# Side-chain replacements in a minibinder against an Actinomycetota glycine/D-amino acid oxidase

Target, a deaminating glycine/D-amino acid oxidase from Actinomycetota: MSRHVIVIGSGLAGSAAARSIAQLGHRVTVLERFEESHLRGSSHGTERVFRLTYDDPKYIQLGLEALSGWARLSEETGAPLLHQVGMLDYGDAGVLATLEESCASNGVELERISQRDASLRWGGIKFDSDVLLQPVGGWIAADLALKAFASSAKRSGAEFHYHSPVLSIAKVRSGGWSVETQGDTLAADAVVVTTAGWTHELLSEVIDERFEVPPIKVTTEVVAYFERRDASLWPSFCHHLEPEIYGLPSPDGLVKIAEHGSGAETHPDERSFEPDAATIQRLEEYARDCLPGIAPTAVRSATCLYASTPTDDFFIERSGSLILGVGLGGHGFKFGPALGDRIASLVTDALAEASQ

Starting binder, 77 residues: MSESEKKIEELAKEIKEEIKEVLSEIRNGGEENSEERYEAILESYKKVKDRINVKSVFILQYYLKELEALIEAVKKS

Backbone model:
Amino acid sequence: MSRHVIVIGSGLAGSAAARSIAQLGHRVTVLERFEESHLRGSSHGTERVFRLTYDDPKYIQLGLEALSGWARLSEETGAPLLHQVGMLDYGDAGVLATLEESCASNGVELERISQRDASLRWGGIKFDSDVLLQPVGGWIAADLALKAFASSAKRSGAEFHYHSPVLSIAKVRSGGWSVETQGDTLAADAVVVTTAGWTHELLSEVIDERFEVPPIKVTTEVVAYFERRDASLWPSFCHHLEPEIYGLPSPDGLVKIAEHGSGAETHPDERSFEPDAATIQRLEEYARDCLPGIAPTAVRSATCLYASTPTDDFFIERSGSLILGVGLGGHGFKFGPALGDRIASLVTDALAEASQ
Amino acid sequence: MSESEKKIEELAKEIKEEIKEVLSEIRNGGEENSEERYEAILESYKKVKDRINVKSVFILQYYLKELEALIEAVKKS
């Protein structure tokens, strides 16, 4: 029996969930507060790292699921989503040893390359250690990916309603949910919440059967883009120092770098779009000292929001037929198709439970 | 994993190791027959690519691209 599922939010988790749920044969309505391609989560043309290098086995396994999922999404849509430029981890020897051990224990081989040999292969980077190479890694074309998820979901019958802020949700006594938008009220058998930093506001008045949704901290993160000096090959990379610096090539011929986890706390409706000048200066200093392959004056910068749980773990849970996919922080994008499938599995469980 | 799946994945591993050997030889100045070895490796890859898991396909594609690029760079020198 086909059921109606409402997905609130059309970012990564929402669009990926909508695809996976619609592919199961359910009626899906996606409600997005803003316009298609809005800047309030990820910016147009964003590039996101793809890597399997985690110390936590659950993220290695989720990454392997996502690798297969990105391949399927590319096949379904014809979109070139995963760009395998390689992923490099280098710096602190203890971190590298941990990554080697965790990846090997979970069926992911890394190639250890000497500092000298790495310098010959990636002349744009000044390495301070041996380098761990992950050949499957690289970057995801994030804006194209969001379009691909939505397109695939629509091909399976999902409807996307933009400029449709959800004002409230309420459990219906006969079962299911009532979802109030501007000028309409919709009925659903299950509700999927993917509202990131707006989640606690949305759920503040939901009555009965609440489960403990962790606090969600919203931070404004800064990225900076630099011109390449030459035709050197550019991988995605993470330099394990304090703070960690990560970087990746962009499709417009720049190199993007950022500090990991240094952003200031904010509210998503009150965020500044102005990048922090002190952070840009630190990134320019890092580029000058450590990235000889780029001109160390940023030519573009941007901000983005991370919505993180206290442990930086994702919150993918349900209570009855209310499903949450939130808390993706700064590292959730790479897992997109796997997150969609996990949310769809929770929807399946919720709908089966309701029939009992 | 079935025994058949284990065997095909071992072939992918052997192809990967052969690519890495050729890469090492070129980097150390021994590039005799590198184009012929690349073509042979590419033929072996084509025989397995539809039968191996996605991770193995991505790994082999990465190394094949690296080998092709290195061969081309040597030609220009």

The target site combines helical residues (Leu64, Leu67, Ser68, Arg121), strand residues (Glu111, Leu133) and loops that include Gln84–Gly86, Gly107–Glu109, Pro135–Val136 and Ala231–Leu233. The binder meets it mainly through helix 3, with helix 1 alongside. All structures and binding effects described here are computed predictions, not measurements.

Replacements are always in the binder. Each trial modifies the running best, initially the starting design, and is compared with it.

## Trial 1: F58V+I59V

In binder helix 3, Phe58 packs against target Leu67, Ala71, Leu82, Gln84 and Val136, and its backbone hydrogen-bonds to Gln84. Its neighbor Ile59 also contacts Val136. The variant scores far below the starting design and yields no reliable pose. Shrinking both side chains may leave hydrophobic surface poorly covered, but their effects cannot be separated.

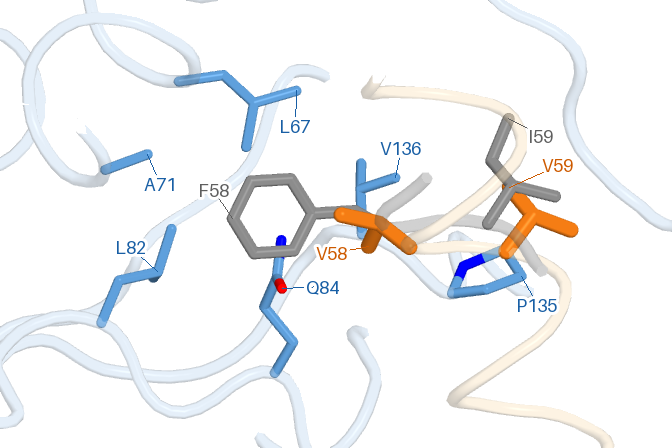
F58V+I59V, with old side chains in gray, new ones in orange and target residues, including Leu67, Gln84 and Val136, in blue. Throughout, dashed lines are the polar contacts of just the one model drawn; the discussion ignores those that don't recur across predictions.

## Trial 2: F58G+Q61N

The binder's Phe58 loses its entire side chain, and Gln61, which only grazes target Gln84, is shortened. Predicted affinity increases greatly, and this becomes the running best.

Asn61 hydrogen-bonds to target Gln84, while Gly58 barely reaches the surface. Binder Tyr62 gains contact with target Val85 and binder Ala69 with Leu233. Binder Lys55 moves from Leu67 to Leu64, and binder Arg27 stops packing against Arg121. Removing the ring may let the helix settle differently, although this trial cannot apportion the gain.

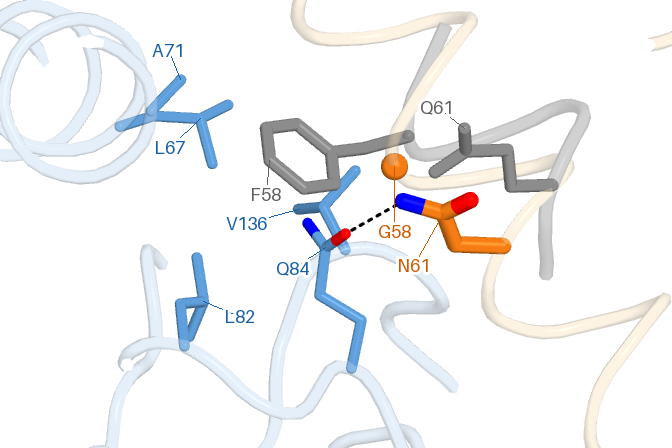
F58G+Q61N near target Leu67, Ala71, Leu82, Gln84 and Val136.

## Trial 3: R27E+Y62S

Arg27, in binder helix 1, lies near the like-charged target Arg121. Tyr62, in helix 3, hydrogen-bonds to that arginine and packs against target Val85, Gly86, Leu133 and Pro135. The pair is predicted to bind much worse, with no dependable pose. Any benefit of reversing the charge is probably outweighed by losing the ring's packing.

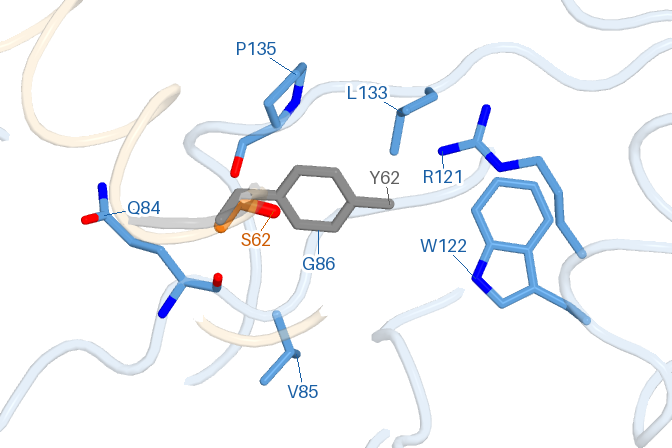
Y62S, overlaid on the earlier design's pose, with target Val85, Gly86, Arg121, Leu133 and Pro135.

## Trial 4: K55I+I59Y

Binder Lys55 rests on target Leu64 and hydrogen-bonds to the Gly107 backbone. One helical turn away, Ile59 contacts target Pro135. The variant ranks far lower and cannot be placed confidently. Isoleucine has no side-chain donor for the backbone bond, and tyrosine may crowd the proline; either could be responsible.

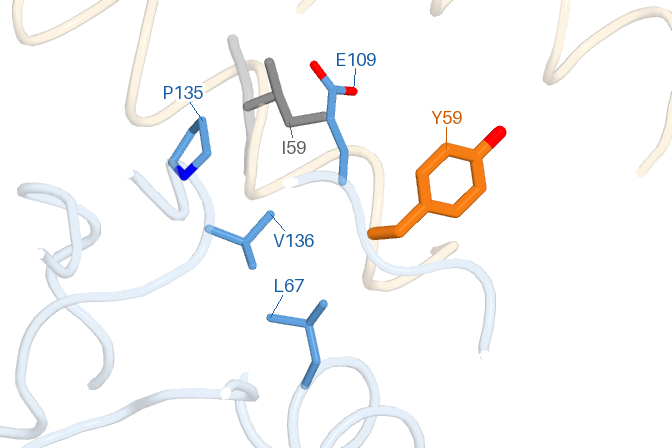
I59Y, superimposed on the earlier design's pose, near target Leu67, Glu109, Pro135 and Val136.

## Trial 5: E31S+K55E

Glu31 sits in a binder loop without steady target contact, whereas binder Lys55 touches target Leu64 and Gly107. Predicted affinity is essentially unchanged, and the running best stands.

Ser31 remains away from the target. Glu55 hydrogen-bonds to the backbone of target Glu109, and binder Ile59 now packs against that residue. Position 55 apparently needs no positive charge if it can still bond to this loop.

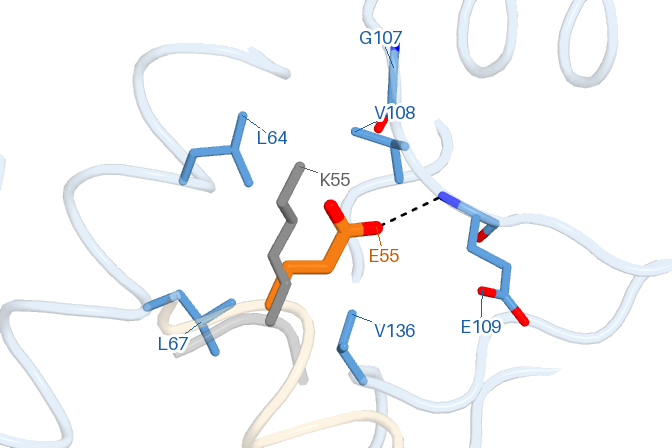
K55E beside target Leu64 and the Gly107–Glu109 loop.

## Trial 6: R27S+Y62F

These replacements remove the charge of binder Arg27 near target Arg121 and the hydroxyl through which binder Tyr62 bonds to it. The variant scores level with the running best and is not adopted.

Ser27 makes no lasting contact, and binder Glu66 loses its salt bridge to Arg121. Phe62, however, keeps the packing against target Val85, Gly86, Leu133 and Pro135, suggesting that the ring matters more than the hydroxyl.

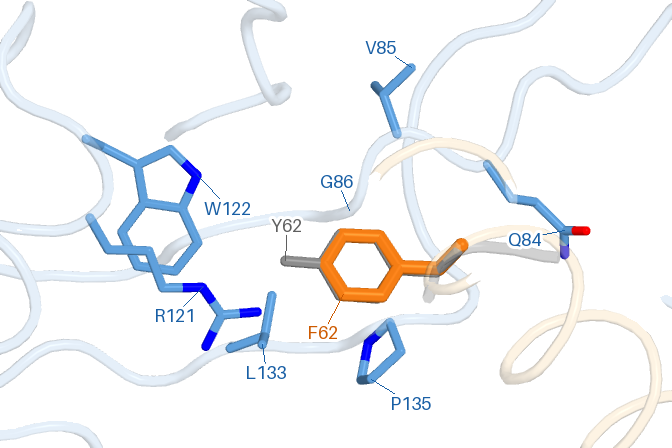
Y62F among target Val85, Gly86, Arg121, Leu133 and Pro135.

## Trial 7: V54I+Y62N

Val54, in binder helix 3, packs against target Leu67, while binder Tyr62 covers the patch around Val85 and Pro135. The combination is expected to reduce affinity sharply, and no trustworthy pose emerges. A small amide is probably a poor substitute for the ring, though added bulk at position 54 may contribute.

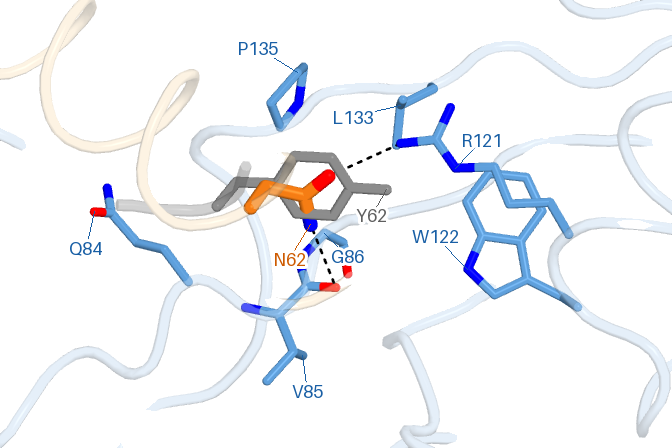
Y62N with target Gln84–Gly86, Arg121, Leu133 and Pro135.

## Trial 8: K65N

Lys65, further along binder helix 3, lies against target Gln84. The variant ranks about the same, so lysine stays. Asn65 only brushes target Gln84 and Leu233, which implies that the lysine's contact contributes little.

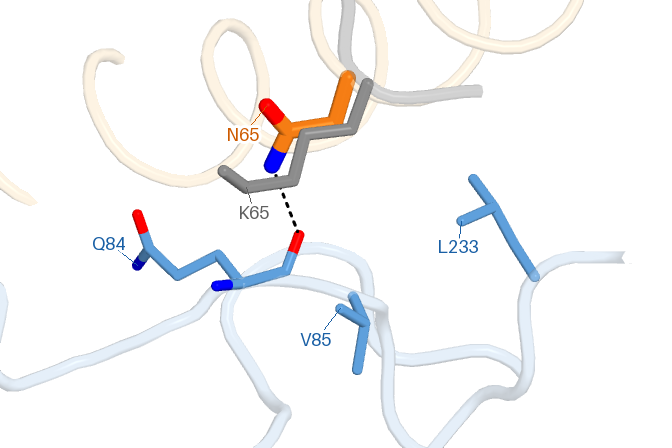
K65N near target Gln84, Val85 and Leu233.

## Trial 9: N61Q

Binder Asn61, hydrogen-bonded to target Gln84, reverts to glutamine while Gly58 remains. Predicted affinity decreases greatly.

Gln61 makes only marginal contact with Gln84, and binder Lys55 loses its packing on target Leu64. This single replacement shows that asparagine matters in the Gly58 background. Both residues carry an amide, so the shorter reach probably suits the spacing better.

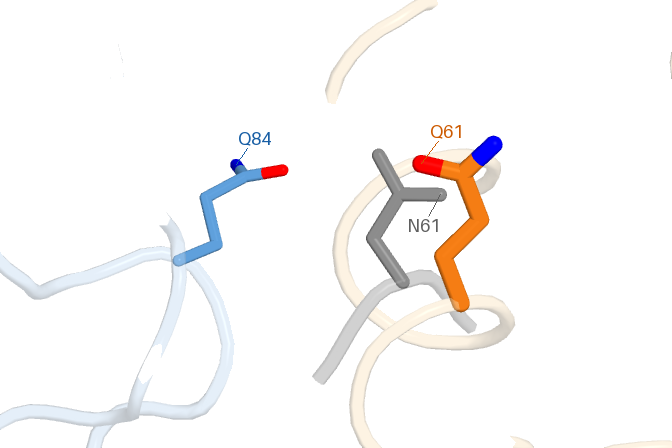
N61Q opposite target Gln84.

## Trial 10: I59F+Y63F

Binder Ile59 and Tyr63 both pack against target Pro135, and Tyr63 also hydrogen-bonds to target Glu111. The variant scores far below the running best, without a credible pose. Phe63 cannot donate a hydrogen bond to the carboxylate, and a ring at position 59 may be too bulky, but neither explanation is tested alone.

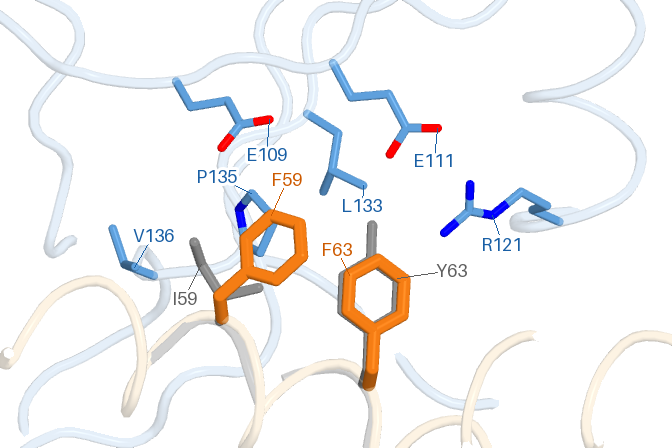
I59F+Y63F around target Glu109, Glu111, Pro135 and Val136.

## Trial 11: K20A+K55L

Lys20, in binder helix 1, lightly touches target Glu111, and binder Lys55 engages Leu64 and the Gly107 backbone. This design is predicted to bind far worse.

The pose shifts, and neither Ala20 nor Leu55 holds a steady contact. As with isoleucine, a nonpolar side chain at position 55 cannot bond to the loop backbone. Losing the positive charge near Glu111 may also matter.

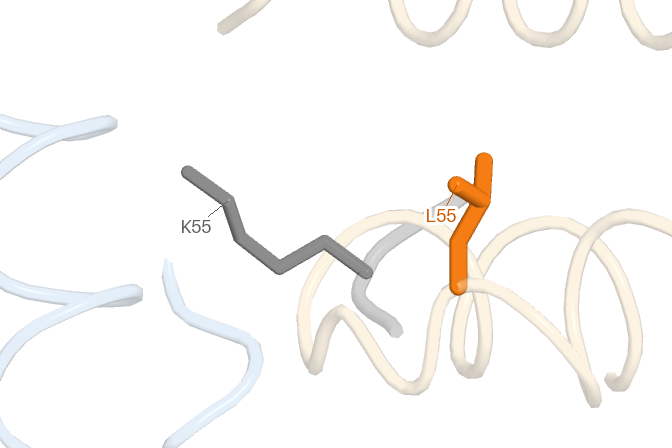
K55L, with the old binder overlaid on the new pose and no target residue near enough to be drawn.

## Trial 12: Y62R+A69S

Binder Tyr62 spans the Val85–Pro135 surface and bonds to target Arg121, while Ala69, later in helix 3, contacts target Leu233. The pair ranks much lower, and its placement is uncertain. Arginine would bring positive charge near Arg121 while removing the ring, and serine is probably a poorer partner for leucine.

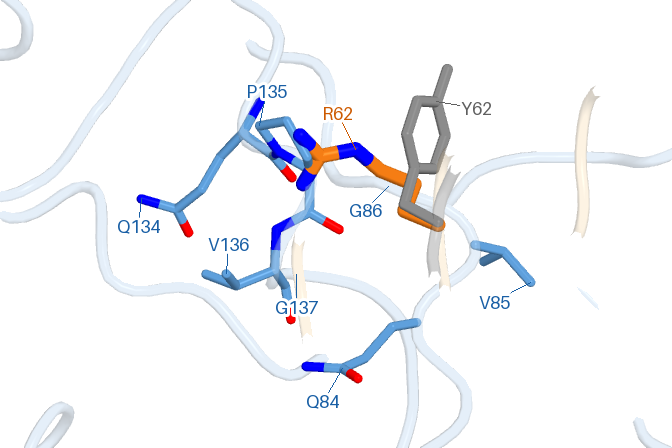
Y62R, overlaid on the earlier design's pose, with target Gln84–Gly86 and Gln134–Gly137.

## Trial 13: R27N

Binder Arg27, close to target Arg121, is replaced on its own. Predicted affinity hardly moves, and the replacement is not kept. Asn27 has no steady target partner, so the pairing of like charges appears to cost little.

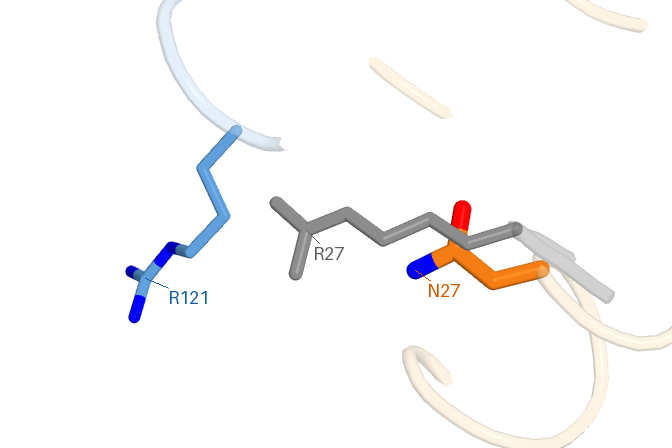
R27N near target Arg121.

## Trial 14: R27D+V54L

The binder's Arg27, near target Arg121, becomes acidic, and Val54, against target Leu67, grows larger. The variant scores far below the running best.

Asp27 forms a salt bridge with target Arg116, and Leu54 contacts Ala71. Binder Leu23 gains packing on Leu120 and Arg121, as does binder Ile59 on Val136. However, binder Asn61 and Tyr62 lose their hydrogen bonds, and Lys55 leaves target Leu64. The new contacts seem to come at the expense of the fit of helix 3, and either replacement could drive the change.

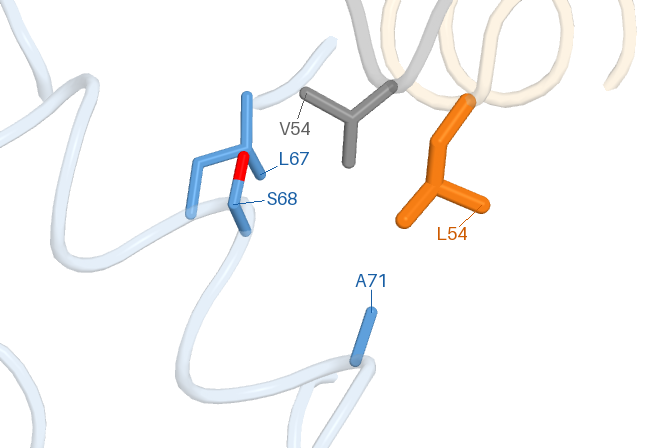
V54L beside target Leu67, Ser68 and Ala71.

## Trial 15: K55Q

Binder Lys55, which packs against target Leu64 and bonds to the Gly107 backbone, becomes a neutral amide. The replacement is expected to enhance affinity and joins the running best.

Gln55 hydrogen-bonds to the backbones of both Gly107 and Glu109, and binder Ile59 gains packing on Glu109. An amide can donate and accept, plausibly combining the roles that lysine and glutamate play separately. The gain comes despite losing the bond from binder Asn61 to Gln84 and the salt bridge from binder Glu66 to Arg121, so that bond may not fully explain the value of Asn61.

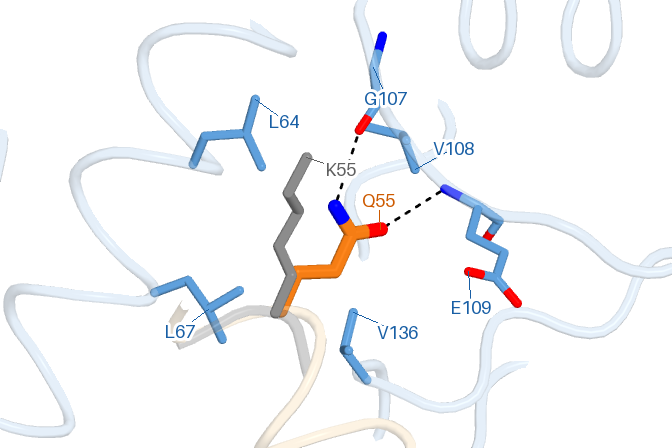
K55Q with target Leu64 and the Gly107–Glu109 loop.

## Trial 16: K65L+A69Y

In the running best, binder Lys65 just reaches target Leu233, and binder Ala69 packs against it. The variant ranks higher, and both replacements are carried forward.

Leu65 packs against target Val85 and Leu233, and Tyr69 against Ser232 and Leu233. The Asn61 hydrogen bond and Glu66 salt bridge return, while binder Tyr62 loses its bond to Arg121. Fuller burial of nonpolar surface is the likely reason, with the credit belonging to the pair.

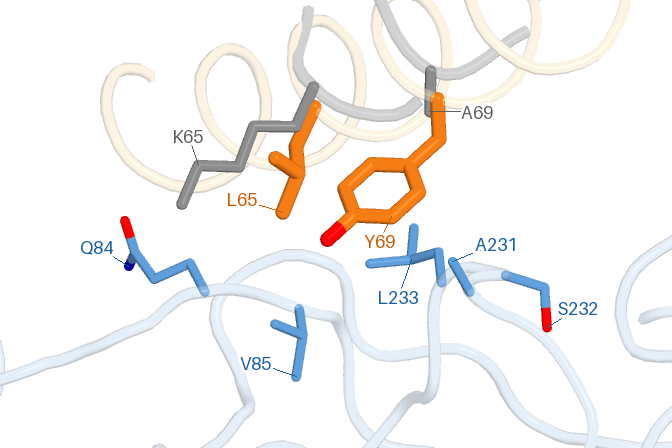
K65L+A69Y near target Gln84, Val85 and Ala231–Leu233.

## Trial 17: N61D+Y62E

Binder Asn61 hydrogen-bonds to target Gln84, and binder Tyr62 packs against Val85, Gly86, Leu133 and Pro135. With both made acidic, predicted affinity decreases steeply and no reliable pose is found. A carboxylate is probably ill suited to the largely nonpolar patch under position 62, and aspartate lacks the donor group of asparagine.

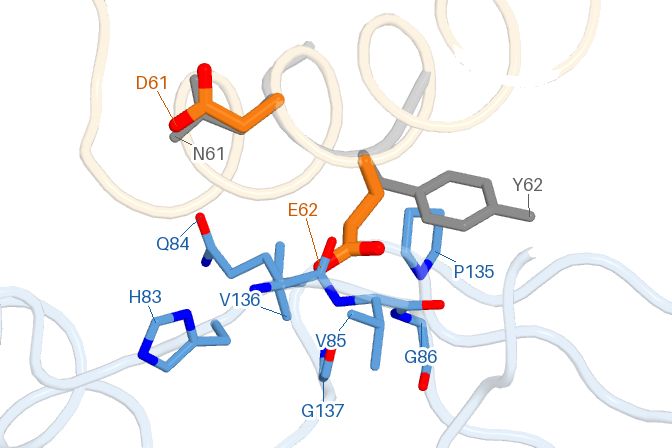
N61D+Y62E, superimposed on the earlier design's pose, with target His83–Gly86 and Pro135–Gly137.

## Final design

The overall best, from trial 16, carries K55Q+F58G+Q61N+K65L+A69Y. It ranks far higher than the starting design, and its interface is predicted with confidence.

Final binder: MSESEKKIEELAKEIKEEIKEVLSEIRNGGEENSEERYEAILESYKKVKDRINVQSVGILNYYLLELEYLIEAVKKS

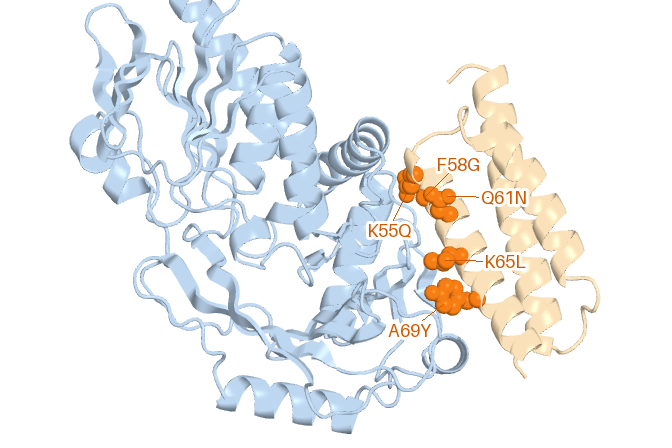
The final complex, with the target in pale blue, the binder in pale orange and side chains that differ from the start as orange spheres.

## What the target wants from a binder

The predictions favor an interface carried by binder helix 3, with an aromatic ring at position 62 over target Val85, Gly86, Leu133 and Pro135. Tyrosine and phenylalanine both appear to serve. Position 55 favors a polar side chain that bonds to the Gly107–Glu109 backbone, with glutamine the best tested. Position 61 favors asparagine opposite target Gln84, in combination with Gly58, whose own contribution is not isolated. Leu65 and Tyr69 together extend the packing to target Leu233.

The favored design also retains Val54 against target Leu67 and Ser68, Ile59 against Glu109 and Pro135, and Tyr63 bonded to Glu111. Binder Lys16, Lys20 and Glu66 form salt bridges with target Glu109, Glu111 and Arg121, respectively. Neutralizing binder Arg27 makes little predicted difference.

The predictions argue against restoring glutamine at position 61. They also disfavor small polar or charged residues at 62, aliphatic residues at 55, aromatic rings at 59 and larger side chains at 54, although each of these warnings rests on paired replacements.